# Designing a minibinder for UPF0310 protein MTUNDRAET4_1527

Target, from Hyphomicrobiales: MTRYWIGVASRDHVKAAETGGFCQFCHGREARVRKLSAGDGVVYYSPRERMGEGALIRAFTAIGRVRPGTACHAEQSGCFHPWRRDIDYQPTKEAPITPLLGQLSFSRENQNWGWLMRQGFFEITQADFDTIAIAMEYRFPSQQSINSQTNGAIPTEIG

Starting design, a 64-residue minibinder with three helices: DMYHYTFKDMLDEFGDDKEALANNLRRVYNIIKATDPDDDDYDELWEIYQDMKSFFEKYFEENQ

This is the structural model for those sequences.
Amino acid sequence: MTRYWIGVASRDHVKAAETGGFCQFCHGREARVRKLSAGDGVVYYSPRERMGEGALIRAFTAIGRVRPGTACHAEQSGCFHPWRRDIDYQPTKEAPITPLLGQLSFSRENQNWGWLMRQGFFEITQADFDTIAIAMEYRFPSQQSINSQTNGAIPTEIG
Amino acid sequence: DMYHYTFKDMLDEFGDDKEALANNLRRVYNIIKATDPDDDDYDELWEIYQDMKSFFEKYFEENQ
Repeated sequence: MTRYWIGVASRDHVKAAETGGFCQFCHGREARVRKLSAGDGVVYYSPRERMGEGALIRAFTAIGRVRPGTACHAEQSGCFHPWRRDIDYQPTKEAPITPLLGQLSFSRENQNWGWLMRQGFFEITQADFDTIAIAMEYRFPSQQSINSQTNGAIPTEIG
Repeated sequence: DMYHYTFKDMLDEFGDDKEALANNLRRVYNIIKATDPDDDDYDELWEIYQDMKSFFEKYFEENQ
């Protein structure tokens, strides 16, 4: 059964992770990274441009699917005991959280939802992931396959 | 602050409403009490609770 997750990091960290094709857990959070299975949905929330400074962002800034493989321990560099899992990110627009707060199950009856973000990574429902994904204009796998009716022949490159 | 969602982020998003923050602290505590101690999340929830409680006490005691 596919599971869905929010990760929390400043926008600069999210963009570095997106470029690198991974999600990262610091401070010995191996047990959390081991819960990820191939195909799981991951979306990042960014409160701010940089950790503890810079412009407020308050938006979902990256979204993707967990790739096949396993977690790996990365070198400690600016992050204590980092663990990584490869993510197949999809280029999307960023989506502010504020218009979504009345729809998301973790916030619509819980006005102080930000303390949940302190966890850094937590499980959400598929409905919540879909709400966020739609706002980010994420292309769902079924939508990606709906109009794929090419014949089996692959065109030869014309030089 | 070792968490990517910092206390600065929290204050900027939610303000420093003492009653709201106290109610949230109680909520986290109740979640912990309903969590199986062998659950992978138990220790993390407890760390978050202690972190939130420490911040709450320091911030509001220093601003008397």

The target site combines a helical patch around Trp113, Gly114, Trp115 and Arg118 with Tyr45 and the basic side chains of Arg29, Arg32, Lys35, Arg48 and Arg58. Nothing here is measured: all structures and outcomes are computed predictions. Each candidate mutates the incumbent, the best binder design so far.

## 1. D40W

D40W is predicted to weaken binding. The binder's loop residue Asp40 only grazes target Lys35, and with tryptophan there the complex cannot be modelled reliably. A bulky ring may suit this basic neighborhood less well than a small acid.

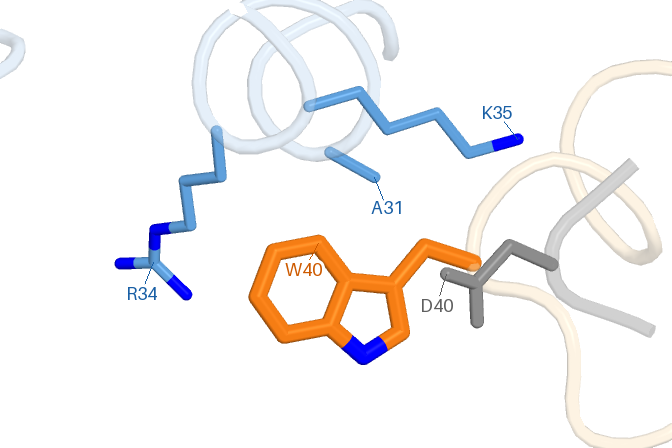
D40W near Ala31, Arg34 and Lys35, with the old side chain gray, the new one orange and target residues blue. Only one of the repeated predictions is pictured each time, with dashes for its possible hydrogen bonds; the text counts only contacts that most of the models share.

## 2. E13K

With E13K, predicted affinity is far lower. Glu13, in the binder's first helix, hydrogen-bonds to target Tyr45 and forms a salt bridge with Arg58. The lysine variant has no dependable placement, plausibly because repulsion replaces that attraction.

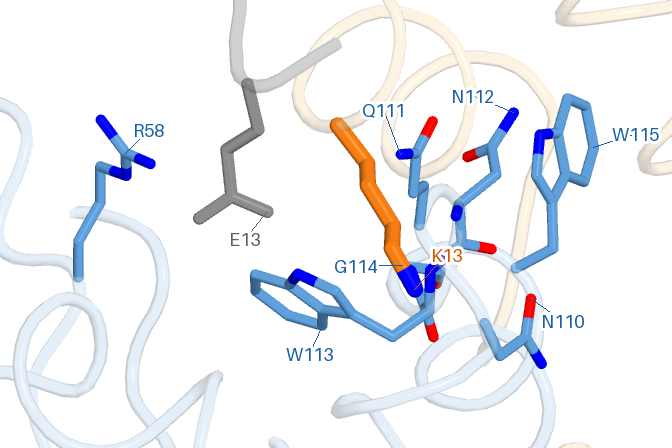
E13K overlaid on the incumbent's pose, near target Arg58 and Trp113.

## 3. R27Y

R27Y leaves predicted binding about the same, so the starting design stays. At this second-helix position, both side chains hydrogen-bond to target Asn110. Tyrosine also rests against target Asn112 and Trp115, but binder Phe7 leaves target Arg118, and the changes may cancel.

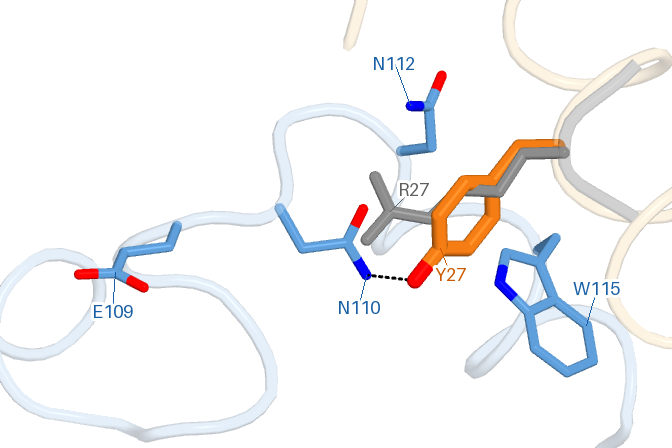
R27Y beside target Asn110, Asn112 and Trp115.

## 4. D9E and R27W

Together, D9E and R27W are expected to hurt badly. Binder Asp9 touches target Pro47 and pairs with Arg48, while binder Arg27 hydrogen-bonds to target Asn110. The candidate yields no trustworthy complex, so neither the longer acid nor the large ring can be singled out.

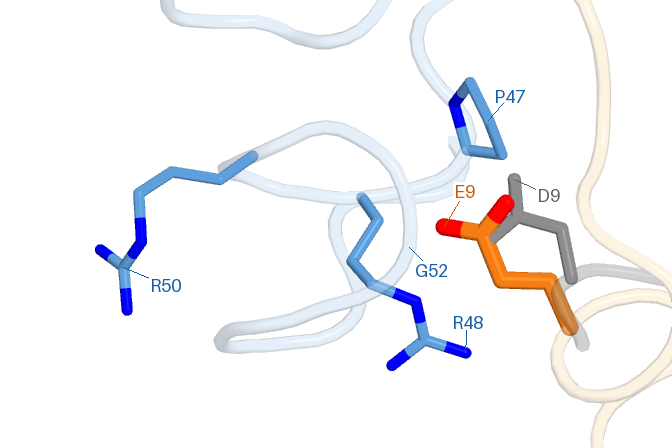
D9E overlaid on the incumbent's pose, near target Pro47 and Arg48.

## 5. E13D and N23S

The modelled interface improves with E13D and N23S, and both are carried forward. The shorter Asp13 keeps the salt bridge to target Arg58, gives up the Tyr45 hydrogen bond and meets Trp113. Binder Met10 also reaches target Gly114, perhaps because the helix sits closer. Position 23 has no consistent contact before or after, although serine could contribute indirectly.

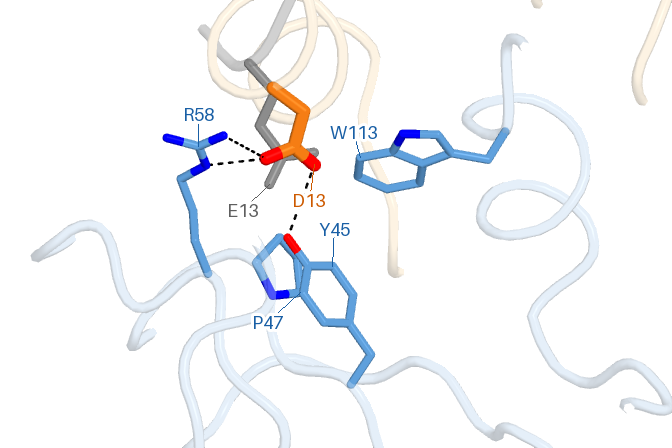
E13D among target Tyr45, Arg58 and Trp113.

## 6. D1E and E44D

Predicted binding is weaker with D1E and E44D. Lengthening the binder's N-terminal acid costs its salt bridge with target Arg118. In the third helix, Asp44 keeps Glu44's pairing with target Arg29, loses the close packing there and adds a bridge to Arg32. The losses apparently outweigh the gains, but either mutation could be responsible.

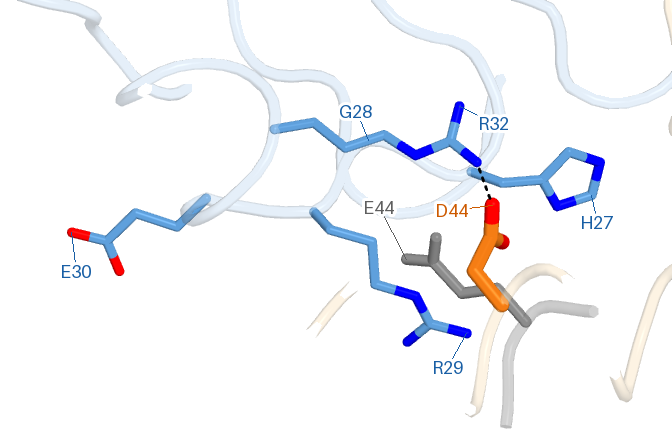
E44D near target Arg29 and Arg32.

## 7. V28A

V28A is predicted to strengthen binding and joins the incumbent. Valine and alanine both touch target Trp115 from the second helix. Binder Arg27 now hydrogen-bonds to target Asn112 and the Phe106 backbone, and binder Phe14 meets target Gln111. The smaller side chain probably lets the helix settle better around the tryptophan.

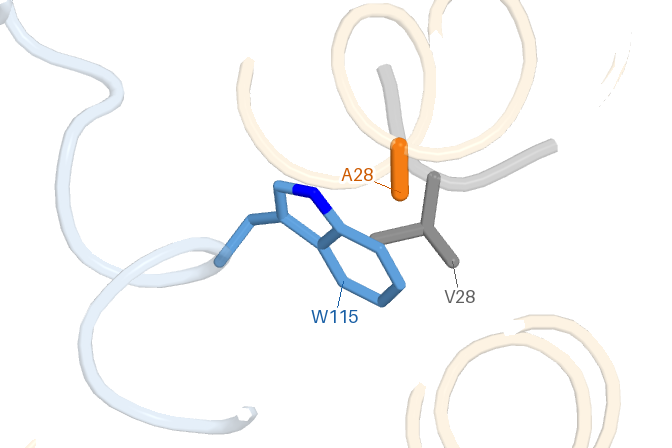
V28A beside target Trp115.

## 8. K8F and D13N

Combining K8F with D13N makes predicted affinity much lower. Phenylalanine removes the like-charge encounter between binder Lys8 and target Arg48, while asparagine removes the charge that pairs with target Arg58. No reliable arrangement emerges. Losing the acid is a plausible cause, though the two effects cannot be separated.

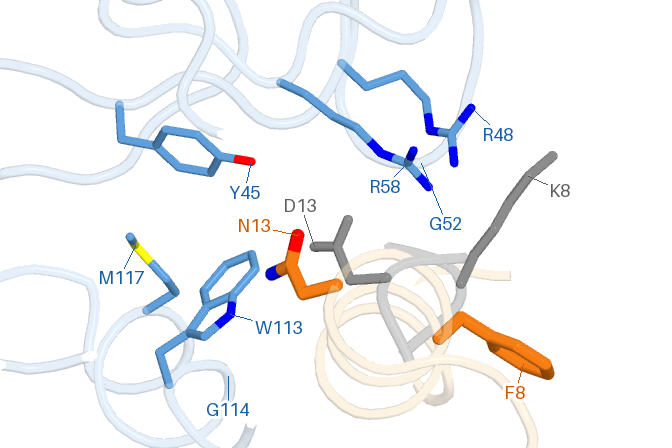
K8F and D13N overlaid on the incumbent's pose, near target Arg48, Arg58 and Trp113.

## 9. D40Y

D40Y is expected to hurt. In this incumbent, Asp40 touches target Ala31 and makes a backbone hydrogen bond with Arg29. Tyrosine retains only the Ala31 contact, and binder Phe7 and Leu45 part from target Arg118 and Trp115, respectively. As with tryptophan, the loop seems ill suited to an aromatic ring.

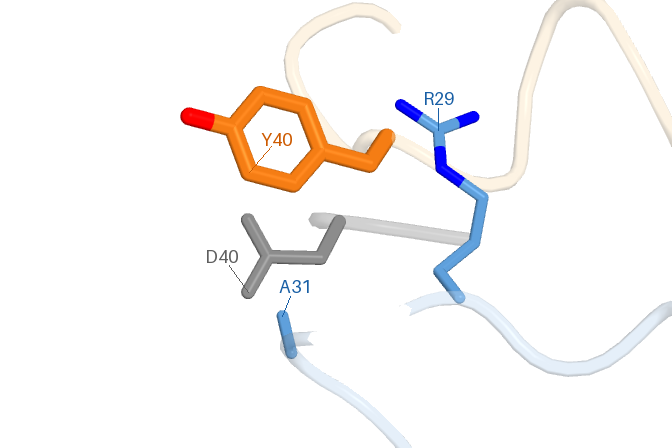
D40Y next to target Arg29 and Ala31.

## 10. Y3E and D13E

The modelled interface deteriorates sharply with Y3E and D13E. Binder Tyr3 lies against target His27 and Arg118, whereas Glu3 merely brushes Met51, and binder His4, Phe7 and Lys8 also lose contacts. Glu13 still engages target Arg58 and Trp113. This suggests the missing ring matters most, although reversing part of candidate 5 may add to the cost.

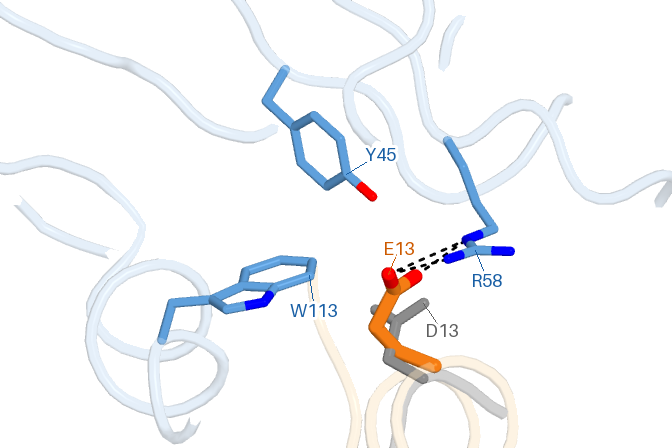
D13E with target Tyr45, Arg58 and Trp113.

## 11. M10L

Predicted affinity is essentially unchanged by M10L, and methionine stays. Both side chains reach from the first helix to target Gly114, so either hydrophobic shape appears adequate.

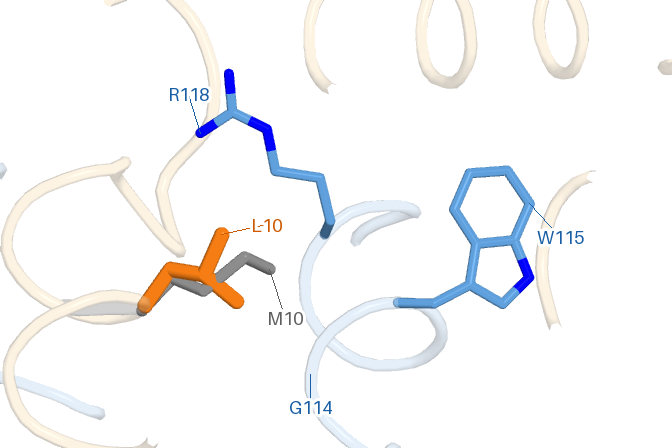
M10L near target Gly114, Trp115 and Arg118.

## 12. K8W and D41W

K8W with D41W is predicted to weaken binding greatly. Binder Lys8 rests against target Arg48, which Trp8 hardly reaches. In the third helix, Trp41 trades Asp41's salt bridge to target Lys35 for contact with Arg32. Binder Ser23 and Asn24 also lose hydrogen bonds, suggesting that the added bulk or lost charge disturbs the wider fit.

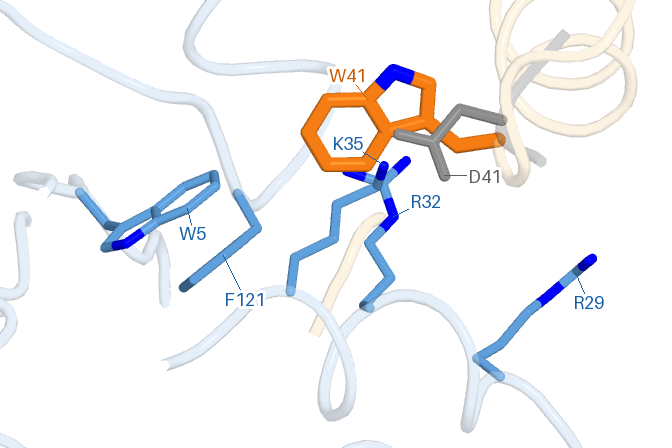
D41W among target Arg29, Arg32 and Lys35.

## 13. M10L and A28V

M10L plus A28V gives weaker predicted binding. The positions still touch target Gly114 and Trp115, respectively, but binder Arg27 shifts from target Phe106 and Leu116 to Asn110. Because M10L alone is neutral, the restored valine is the likely cause, in agreement with candidate 7.

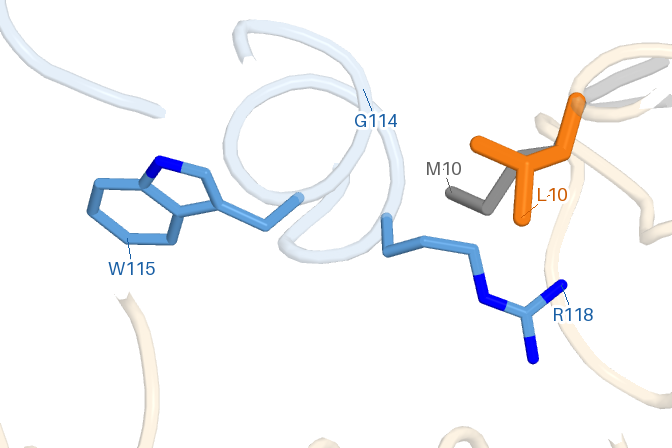
M10L alongside target Gly114, Trp115 and Arg118.

## 14. D13F and D51N

D13F and D51N are expected to hurt severely. They remove the acids that pair with target Arg58 and Arg118, respectively, and the candidate cannot be placed with confidence. Lost charge pairing is a reasonable explanation, but each mutation's share is unknown.

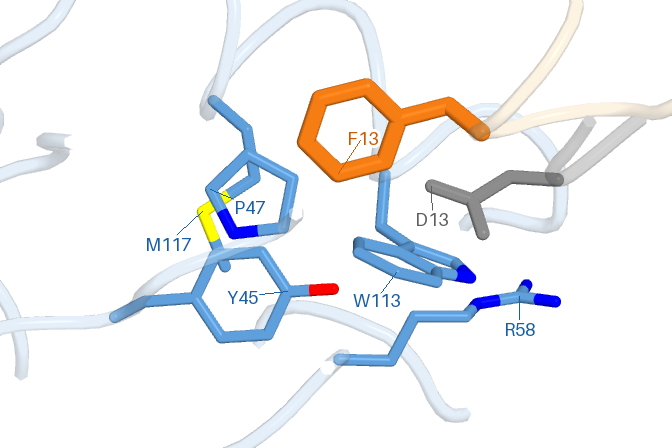
D13F overlaid on the incumbent's pose, near target Tyr45, Arg58 and Trp113.

## 15. G15D and R27Y

Predicted affinity is higher with G15D and R27Y, and this candidate becomes the incumbent. Tyr27 lies against target Asn112 and Trp115, giving up arginine's hydrogen bonds to Phe106 and Asn112. Binder Asp13 gains a hydrogen bond to target Tyr45, as does binder Asn24 to the target Gln111 backbone.

Loop position 15 has no lasting contact as either residue, though aspartate might steady the loop or complement the basic site. R27Y alone is neutral in the starting design, so the gain may depend on Asp15 or on the mutations adopted since.

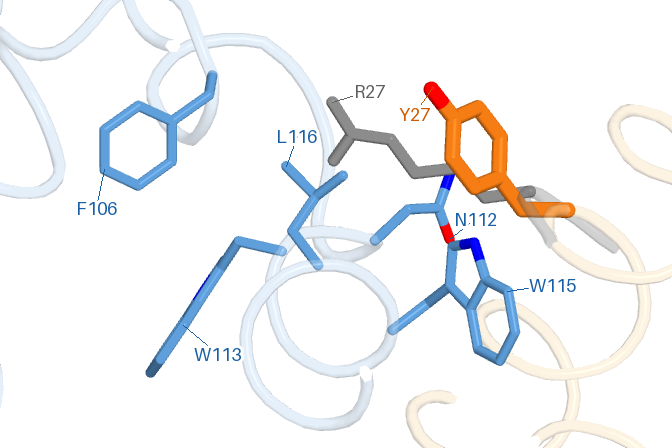
R27Y near target Phe106, Asn112 and Trp115.

## 16. N24E and Y27R

Predicted binding is far weaker with N24E and Y27R. Binder Asn24 hydrogen-bonds to the target backbone at Gln111, Gly114 and Trp115, and Glu24 exchanges Gln111 for Trp113. Arg27 leaves target Trp115 for Asn110 and Gln111, while binder Tyr3, Phe14 and Ser23 lose contacts. A longer, charged residue may fit poorly at 24, but the lost ring could also matter.

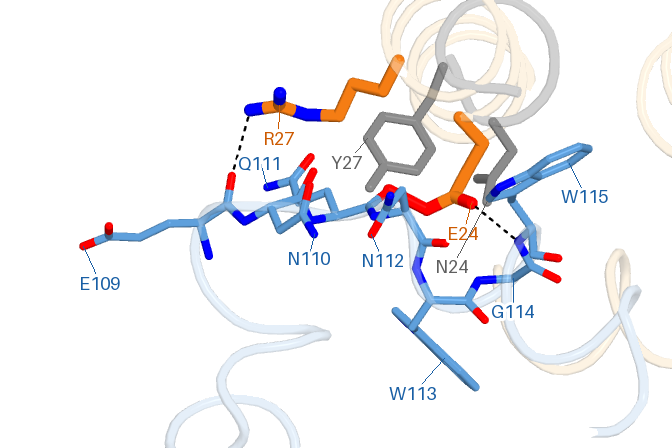
N24E and Y27R along the target segment from Glu109 to Trp115.

## The final design

Candidate 15 is the best overall, with far stronger predicted binding than the start. It carries E13D, G15D, N23S, R27Y and V28A.

Final sequence: DMYHYTFKDMLDDFDDDKEALASNLRYAYNIIKATDPDDDDYDELWEIYQDMKSFFEKYFEENQ

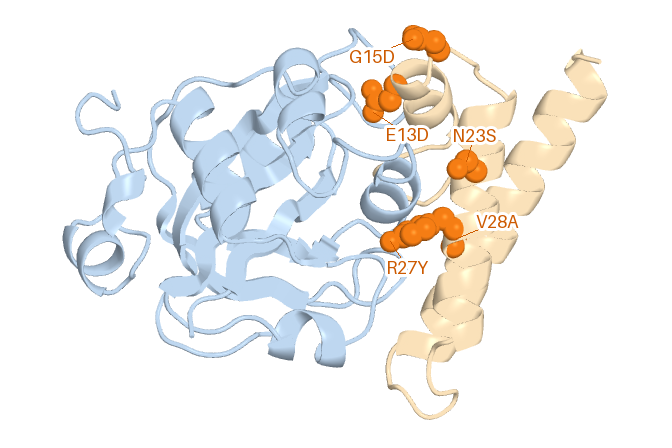
The final complex, with the target pale blue, the binder pale orange and side chains that differ from the start as orange spheres.

## What this target wants

The predictions favor acids facing the target's basic residues. The clearest case is binder position 13, opposite target Arg58, where the best design uses aspartate. Binder Asp1 and Asp51 pair with target Arg118, Asp9 and Asp12 with target Arg48, Asp41 with target Lys35, and Glu44 with target Arg32, although none of these is tested alone.

Around target Trp115, the models prefer alanine to valine at binder position 28. The best design combines this with tyrosine at 27 and a backbone-binding asparagine at 24, while position 10 accepts methionine or leucine. Binder Tyr3, Tyr5, Phe14, Ile48 and Met52 supply much of the remaining packing.

The predictions argue against a positive charge at 13 and aromatic rings at 40. With less certainty, since these mutations come in pairs, they also discourage neutralizing the paired acids, lengthening Asp1, Asp9 or Asn24, placing aromatics at 8 and replacing Tyr3 with an acid.